A tryptophan stands out on the target, a bacterial response regulatory domain-containing protein. It sits on a helix beside a phenylalanine, just past a loop bearing proline, tyrosine and methionine. The binder is an antibody Fv, with its heavy chain (HC) and light chain (LC) each numbered sequentially. Residues without a chain label belong to the target.

Target sequence: MSRKVLIVDDDPSIRTLLDDYLIELDFEILHATDGREGWALYRQHSPDLVIADIFMPEMNGLELTEKIKDSDDPPPVMLISGVPLNQTEIEMQQERADGFLEKPYMFWQMKEMINKLLPETASA

Starting design: VH: QVQLQESGPGLVKPSETLSLTCSVSGGSTIGYFWTWIRQPPGKGLEWVGYISQSGNTDYNPSLKSRITISVAPSKNHFSLELTSMTAADTAVYYCARYDPVFGIGIDYWGQGTLVTVSS VL: DIVMTQSPVSLPVTPGEPASISCNSSQSSSPKKRILLLDWYLQKPGQSPKLMIYLVSRRAFGVPDRFSGSGSGTDFTLKISRVEAEDVGVYYCMQSYSHPPTFGPGTRVDIK

Modelled complex:
Amino acid sequence: MSRKVLIVDDDPSIRTLLDDYLIELDFEILHATDGREGWALYRQHSPDLVIADIFMPEMNGLELTEKIKDSDDPPPVMLISGVPLNQTEIEMQQERADGFLEKPYMFWQMKEMINKLLPETASA
Amino acid sequence: QVQLQESGPGLVKPSETLSLTCSVSGGSTIGYFWTWIRQPPGKGLEWVGYISQSGNTDYNPSLKSRITISVAPSKNHFSLELTSMTAADTAVYYCARYDPVFGIGIDYWGQGTLVTVSS
Amino acid sequence: DIVMTQSPVSLPVTPGEPASISCNSSQSSSPKKRILLLDWYLQKPGQSPKLMIYLVSRRAFGVPDRFSGSGSGTDFTLKISRVEAEDVGVYYCMQSYSHPPTFGPGTRVDIK
Repeated sequence: MSRKVLIVDDDPSIRTLLDDYLIELDFEILHATDGREGWALYRQHSPDLVIADIFMPEMNGLELTEKIKDSDDPPPVMLISGVPLNQTEIEMQQERADGFLEKPYMFWQMKEMINKLLPETASA
Repeated sequence: QVQLQESGPGLVKPSETLSLTCSVSGGSTIGYFWTWIRQPPGKGLEWVGYISQSGNTDYNPSLKSRITISVAPSKNHFSLELTSMTAADTAVYYCARYDPVFGIGIDYWGQGTLVTVSS
Repeated sequence: DIVMTQSPVSLPVTPGEPASISCNSSQSSSPKKRILLLDWYLQKPGQSPKLMIYLVSRRAFGVPDRFSGSGSGTDFTLKISRVEAEDVGVYYCMQSYSHPPTFGPGTRVDIK
């Protein structure tokens, strides 16, 4: 049975690359272009993992993480950042997010993090 | 246009440490992996390791105990130190840029510098 | 480590004729697995390698459209539709799907 991953990133090239990667791991993939759309798709589809860029329009990844983690039985949330975080952002990410990757990252770094957050997919 | 140039000694004695520097010009240094690759004369290519501008490194497991890669972002330089050199380490050493964002791979290479290990 | 193999080791070609180079990765437990991080590099005599193809099939900037890449799973191919004298050199595939990145041993393309 395919697990669902919600990808929230405003860069279409990143969404396309992650789509190809996650298909190799047998995930069903949901795409959102901003945090507002990400929140809507989260409520509609109940994904098993959320991967969100911190810096995006309409609702940033930190805000999205807070909303998701306030829900019942929230899934793991991995945050991705293309810029350094200030101290307040680091504290928010560390308190609520389950994983964090700083850009740039290699494919195996992403795979390793996903395996950590969803151990059942490690054997896939 | 990004340009990379290796510099360092061309001759290293056995058991000594190789130290190479790569200068980077003509583009942003953020968002890329800065990479070392080597090629023994007449042989194929071997990945040595890389570093990001934030200092995240990864090394070829076969060399990991002997490698240090470091970066000086303000000067657009990154370096390779390889300890305990032997004849097997004789190679042309390339510095290069890996662009992971679009899956592009190694899009810019330096001209390479031959390092010979001899007594 | 993923071992990359290439065939043939040497490929003499007649200008204007097509050429095809194979690259294979070691042991894939999944026939559905796509290695999307598969590159091709050309090293012309006396020069540094240059990126030709990335993501299996995408041509790098400035690469002529006579070059094409294809493949899936563990099997990948670089094709040159009409070989020109400037295409001479050693072609390497590289995977960066698994740590560490590894290169194939190279295929030498020469004019007959």

The structures here are computed rather than measured, so read every effect on binding as a prediction. Each step alters the reference, the best design so far, and is judged against it.

## Step 1: LC H99P

LC His99, in CDR-L3, rests against that tryptophan, Trp108. It seems that LC H99P, when placed in the reference, is favorable to predicted binding.

Proline meets the same tryptophan, so the contacts alone do not explain the gain. Its ring restricts the backbone and may hold the loop in a suitable shape. The substitution is carried forward.

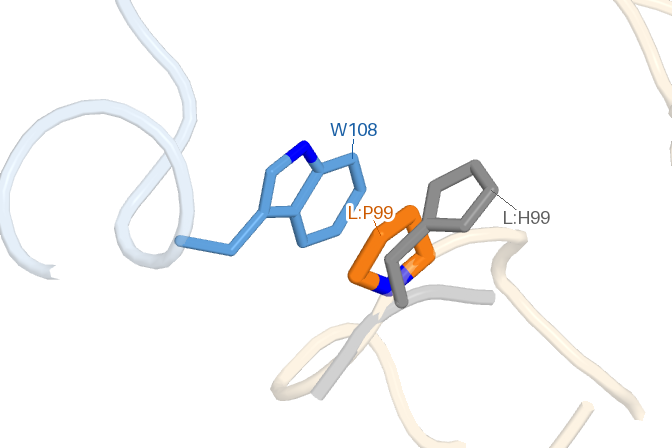
LC H99P beside Trp108, with the old side chain in gray, the new one in orange and target residues in blue. In every panel, a dashed line is a polar contact in that particular model; the discussion ignores those that don't recur across predictions.

## Step 2: HC F33Y + HC F102L + LC L36F

HC Phe33, in CDR-H1, lies against Pro104, Tyr105 and Met106. HC Phe102, in CDR-H3, touches Ser13, while LC Leu36, in CDR-L1, has no consistent partner. Against the target, the triple form is predicted to perform far worse than the reference.

No reliable bound arrangement emerges, and this step alone cannot tell us which substitution is responsible. The reference stays.

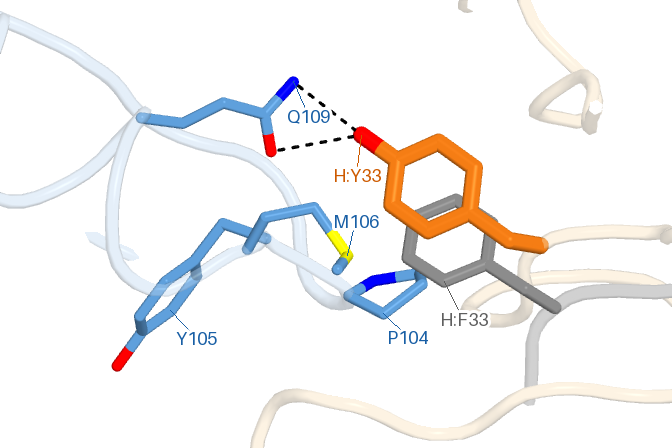
HC F33Y with Pro104, Tyr105, Met106 and Gln109.

## Step 3: HC F33Y

Now HC F33Y comes alone, adding a hydroxyl to the ring that meets Pro104, Tyr105 and Met106. The computed binding call is a large loss.

Again the Fv cannot be placed with confidence. The phenyl ring probably occupies a snug, nonpolar spot with no room for a hydroxyl. This substitution could account for the previous result, though that does not clear its companions. It is dropped.

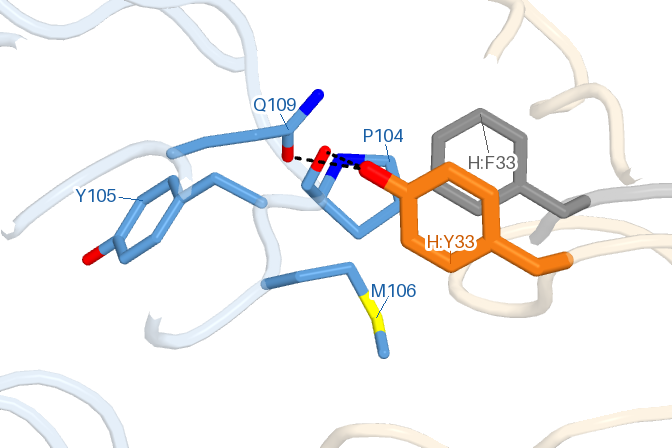
HC F33Y alone, beside Pro104, Tyr105, Met106 and Gln109.

## Step 4: LC L37H

The change is LC L37H, in CDR-L1, where leucine leans on Phe107. The predicted effect is a looser hold on the target.

Histidine still meets Phe107, and LC Tyr97 picks up contact with Lys111. In these surroundings, a polar imidazole may replace leucine's hydrophobic packing poorly. The reference keeps leucine.

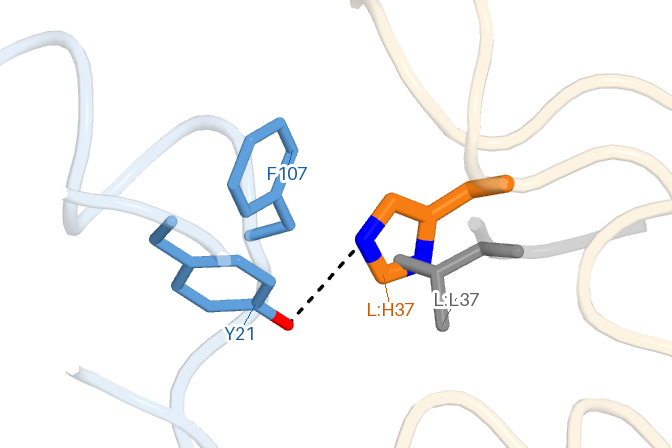
LC L37H with Tyr21 and Phe107.

## Step 5: HC F33R

HC F33R puts a long, charged side chain in place of the ring lying on Pro104, Tyr105 and Met106. Against the reference, it likely loses on modeled binding, and by a wide margin.

The complex is too uncertain for contacts to be read. As with tyrosine, the likely problem is extra length and polarity in a close hydrophobic fit. Phenylalanine stays.

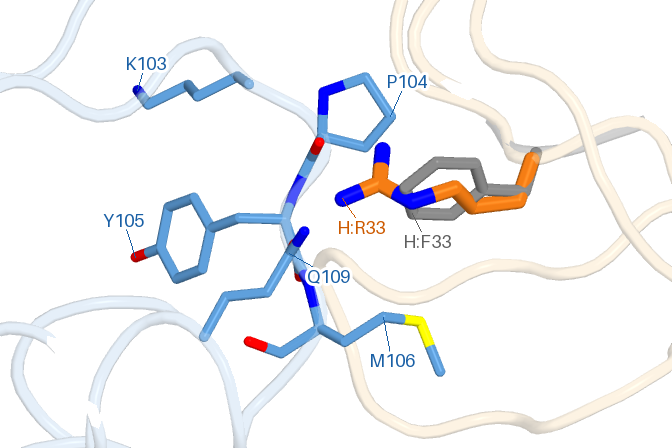
HC F33R laid onto the earlier design's pose, with Lys103, Pro104, Tyr105, Met106 and Gln109.

## Step 6: HC Y50T

HC Tyr50, in CDR-H2, sits against Met106. Here is what HC Y50T is predicted to do: it keeps affinity about the same.

Threonine still reaches Met106. HC Asp58 now nestles against Trp108 and hydrogen-bonds to it, and LC Leu37 meets Leu17. These additions may offset the missing ring, but a tie leaves the reference unchanged.

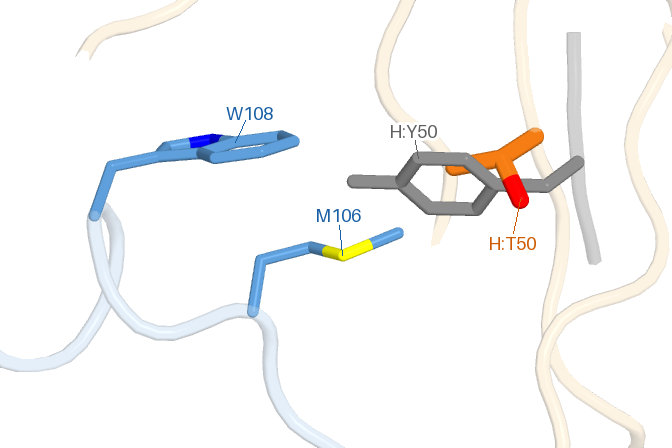
HC Y50T with Met106 and Trp108.

## Step 7: HC P100Y + LC L36I + LC L37W

HC Pro100, in CDR-H3, grazes Tyr105 and Met106, LC Leu36 makes no lasting contact, and LC Leu37 touches Phe107. Together, these substitutions seem strongly unfavorable to predicted binding.

The variant has no dependable docking position. Two bulky aromatics may crowd the interface, or removing proline may reshape the loop, but the causes cannot be separated. The set is discarded.

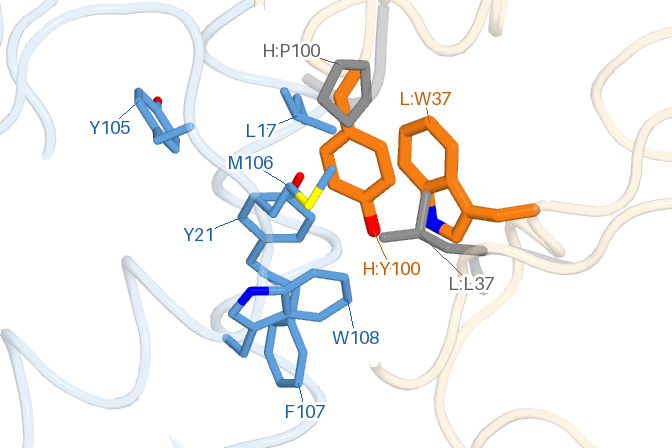
HC P100Y + LC L37W with Leu17, Tyr21, Tyr105, Met106, Phe107 and Trp108.

## Step 8: LC P99G

LC P99G removes the proline ring resting on Trp108. The glycine form is computed to perform far worse than the reference.

Its placement on the target is uncertain. Glycine frees the backbone and offers the tryptophan no side chain. That suggests a reading of all three residues tried here: histidine supplies contact, proline contact and rigidity, and glycine neither. Proline stays.

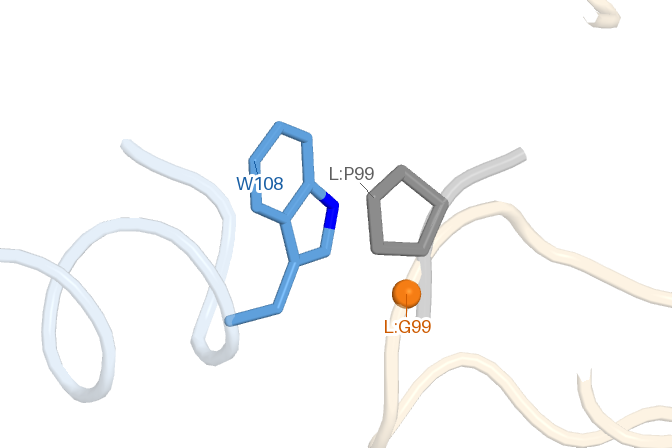
LC P99G beside Trp108.

## Step 9: LC S98E

LC Ser98, next to that proline, only brushes Trp108. The predicted binding call for LC S98E is a gain.

Glutamate lightly touches Trp108 and Lys111. Elsewhere, LC Leu36 settles against Asp20 and LC Leu37 against Tyr21. Attraction to the positive lysine may help even without a salt bridge, as may the added CDR-L1 packing. This becomes the reference.

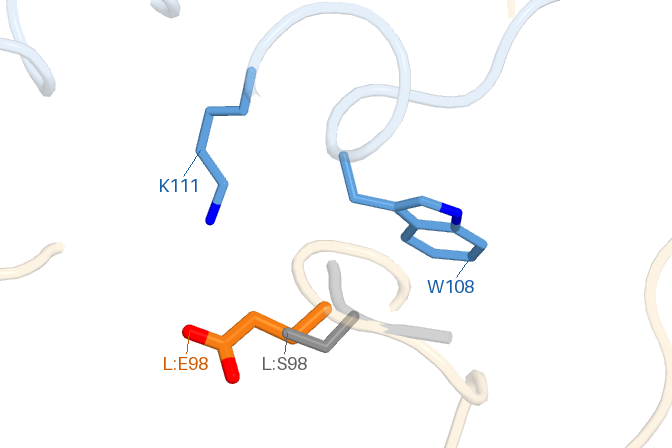
LC S98E with Trp108 and Lys111.

## Step 10: HC N56V

The change is HC N56V, in CDR-H2, where asparagine hydrogen-bonds to Gln109 and the backbone of Pro104. The modeled hold on the target becomes looser.

Valine finds no stable contact. Although similar in size, it lacks the amide, so the lost hydrogen bonds probably explain the result. Asparagine is retained.

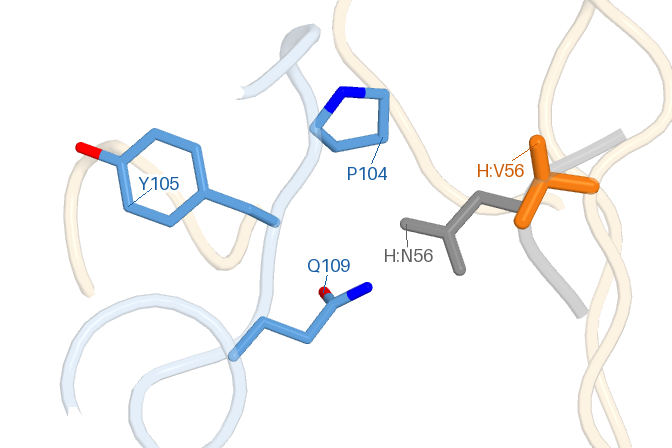
HC N56V with Pro104, Tyr105 and Gln109.

## Step 11: HC G31W + HC N56I + LC Y97I

HC Gly31, in CDR-H1, skims Pro104, and HC Asn56 bonds to Pro104 and Gln109. LC Tyr97, in CDR-L3, contacts Glu24 and Phe107. Against the reference, the combination likely loses heavily on predicted binding.

HC Trp31 reaches Gly82, HC Ile56 merely grazes Glu102 and Gln109, and LC Ile97 keeps Phe107 but gives up Glu24. Losing the amide probably hurts again, though the other substitutions may share the blame. None is kept.

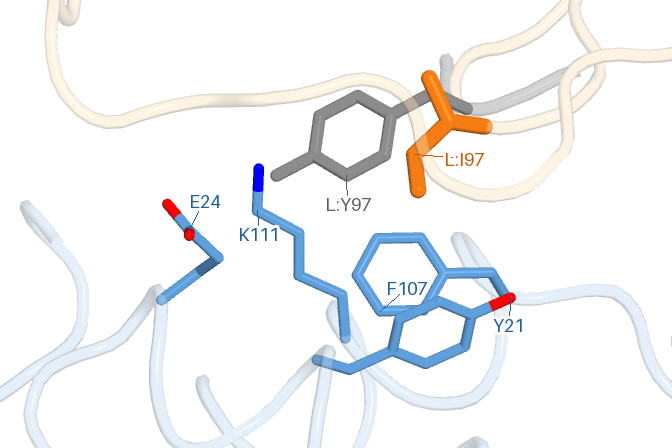
LC Y97I with Tyr21, Glu24, Phe107 and Lys111.

## Step 12: HC F33H + LC K33L + LC L36I

HC Phe33 covers Pro104, Tyr105 and Met106. In CDR-L1, LC Lys33 just reaches Glu24 and LC Leu36 lies against Asp20. Here is what this trio is expected to do: it lowers affinity sharply.

No trustworthy complex results. Trouble with a polar histidine would fit the earlier replacements of HC Phe33, but its effect is not isolated here. The reference stands.

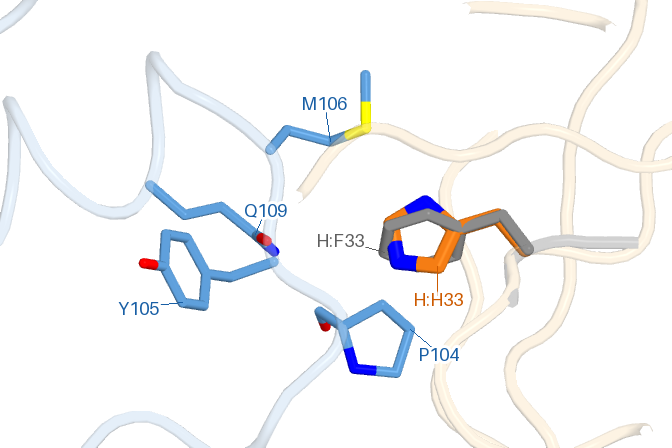
HC F33H laid onto the earlier design's pose, with Pro104, Tyr105, Met106 and Gln109.

## Step 13: LC Y97D

LC Y97D swaps the ring touching Glu24 and Phe107 for a short acid. Placed in the reference, it seems favorable to modeled binding.

Aspartate keeps the Phe107 contact and engages Lys111 through a salt bridge and a backbone hydrogen bond. This pairing plausibly outweighs the packing lost at Glu24 and between LC Leu37 and Tyr21. The substitution is carried forward.

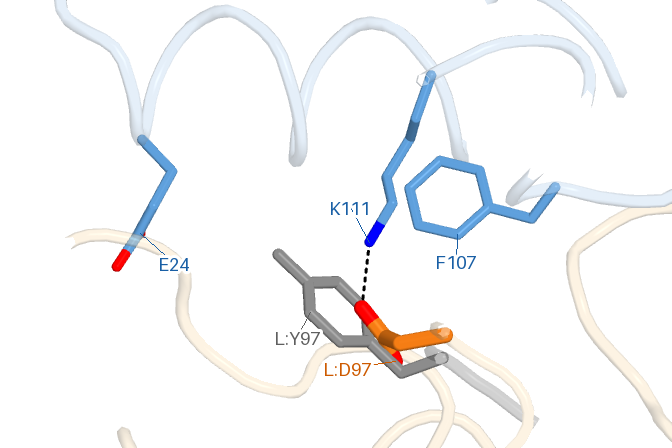
LC Y97D with Glu24, Phe107 and Lys111.

## Step 14: HC P100A + HC F102Y + LC L37H

HC Pro100 brushes Pro104 and Tyr105, HC Phe102 rests on Pro12 and Ser13, and LC Leu37 meets Leu17 and Phe107. The combined form is predicted to perform better than the reference.

HC Ala100 lightly touches Leu17, Pro104, Tyr105 and Met106. HC Tyr102 hydrogen-bonds to Asp11 and lies along Ser13 and Ile14. LC His37 hydrogen-bonds to Tyr21 and sits against it and Phe107. HC Val101 gains contact with Lys103 and Pro104, and LC Leu55 with Leu17. However, the salt bridges from LC Arg34 to Glu24 and LC Asp97 to Lys111 disappear.

Since LC L37H was unfavorable alone in an earlier reference, either its new surroundings suit it or its companions cover its cost. No single substitution can take the credit, and all three are kept.

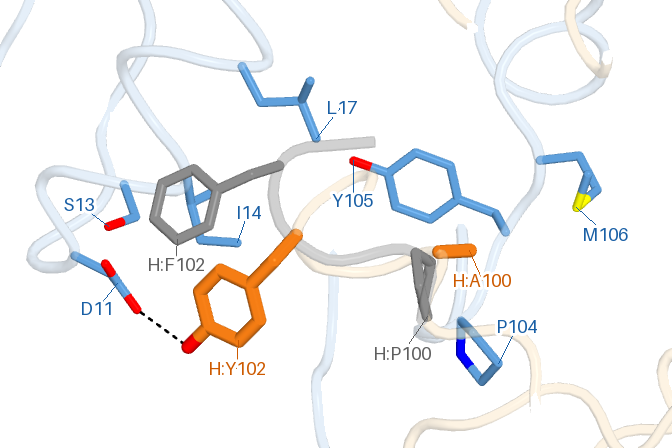
HC F102Y + HC P100A with Asp11, Ser13, Ile14, Leu17, Pro104, Tyr105 and Met106.

## What this target asks of a binder

The best design carries HC P100A + HC F102Y + LC L37H + LC Y97D + LC S98E + LC H99P. It is predicted to bind far better than the start, with a confidently modeled interface.

Final design: VH: QVQLQESGPGLVKPSETLSLTCSVSGGSTIGYFWTWIRQPPGKGLEWVGYISQSGNTDYNPSLKSRITISVAPSKNHFSLELTSMTAADTAVYYCARYDAVYGIGIDYWGQGTLVTVSS VL: DIVMTQSPVSLPVTPGEPASISCNSSQSSSPKKRILHLDWYLQKPGQSPKLMIYLVSRRAFGVPDRFSGSGSGTDFTLKISRVEAEDVGVYYCMQSDEPPPTFGPGTRVDIK

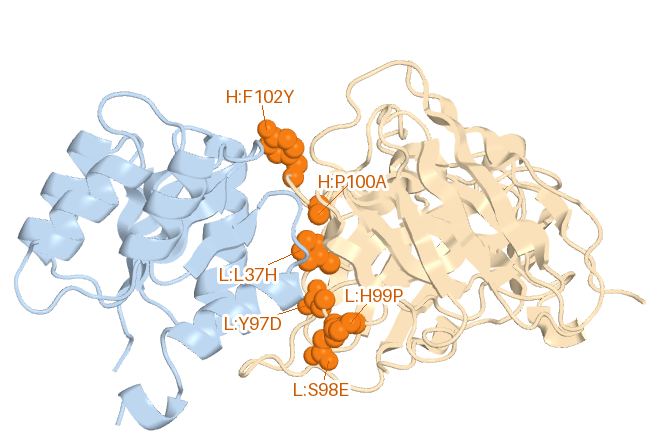
The final complex, with the target in pale blue, the binder in pale orange and side chains that differ from the start as orange spheres.

At the Pro104 to Met106 loop, the predictions favor the plain aromatic ring of HC Phe33, with the amide of HC Asn56 bonding to the Pro104 backbone and Gln109. HC Tyr50 is more forgiving and tolerates threonine. On the adjoining helix, they favor rigid LC Pro99 against Trp108 and the acids LC Asp97 and LC Glu98 near Lys111, although no salt bridge remains there. HC Ala100, HC Tyr102 and LC His37, which bring hydrogen bonds to Asp11 and Tyr21, are supported only as a set.

The predictions argue against polar or charged replacements for HC Phe33, branched hydrophobic ones for HC Asn56, and glycine for LC Pro99. Less certainly, they discourage bulky aromatics at HC position 100 and LC position 37 together.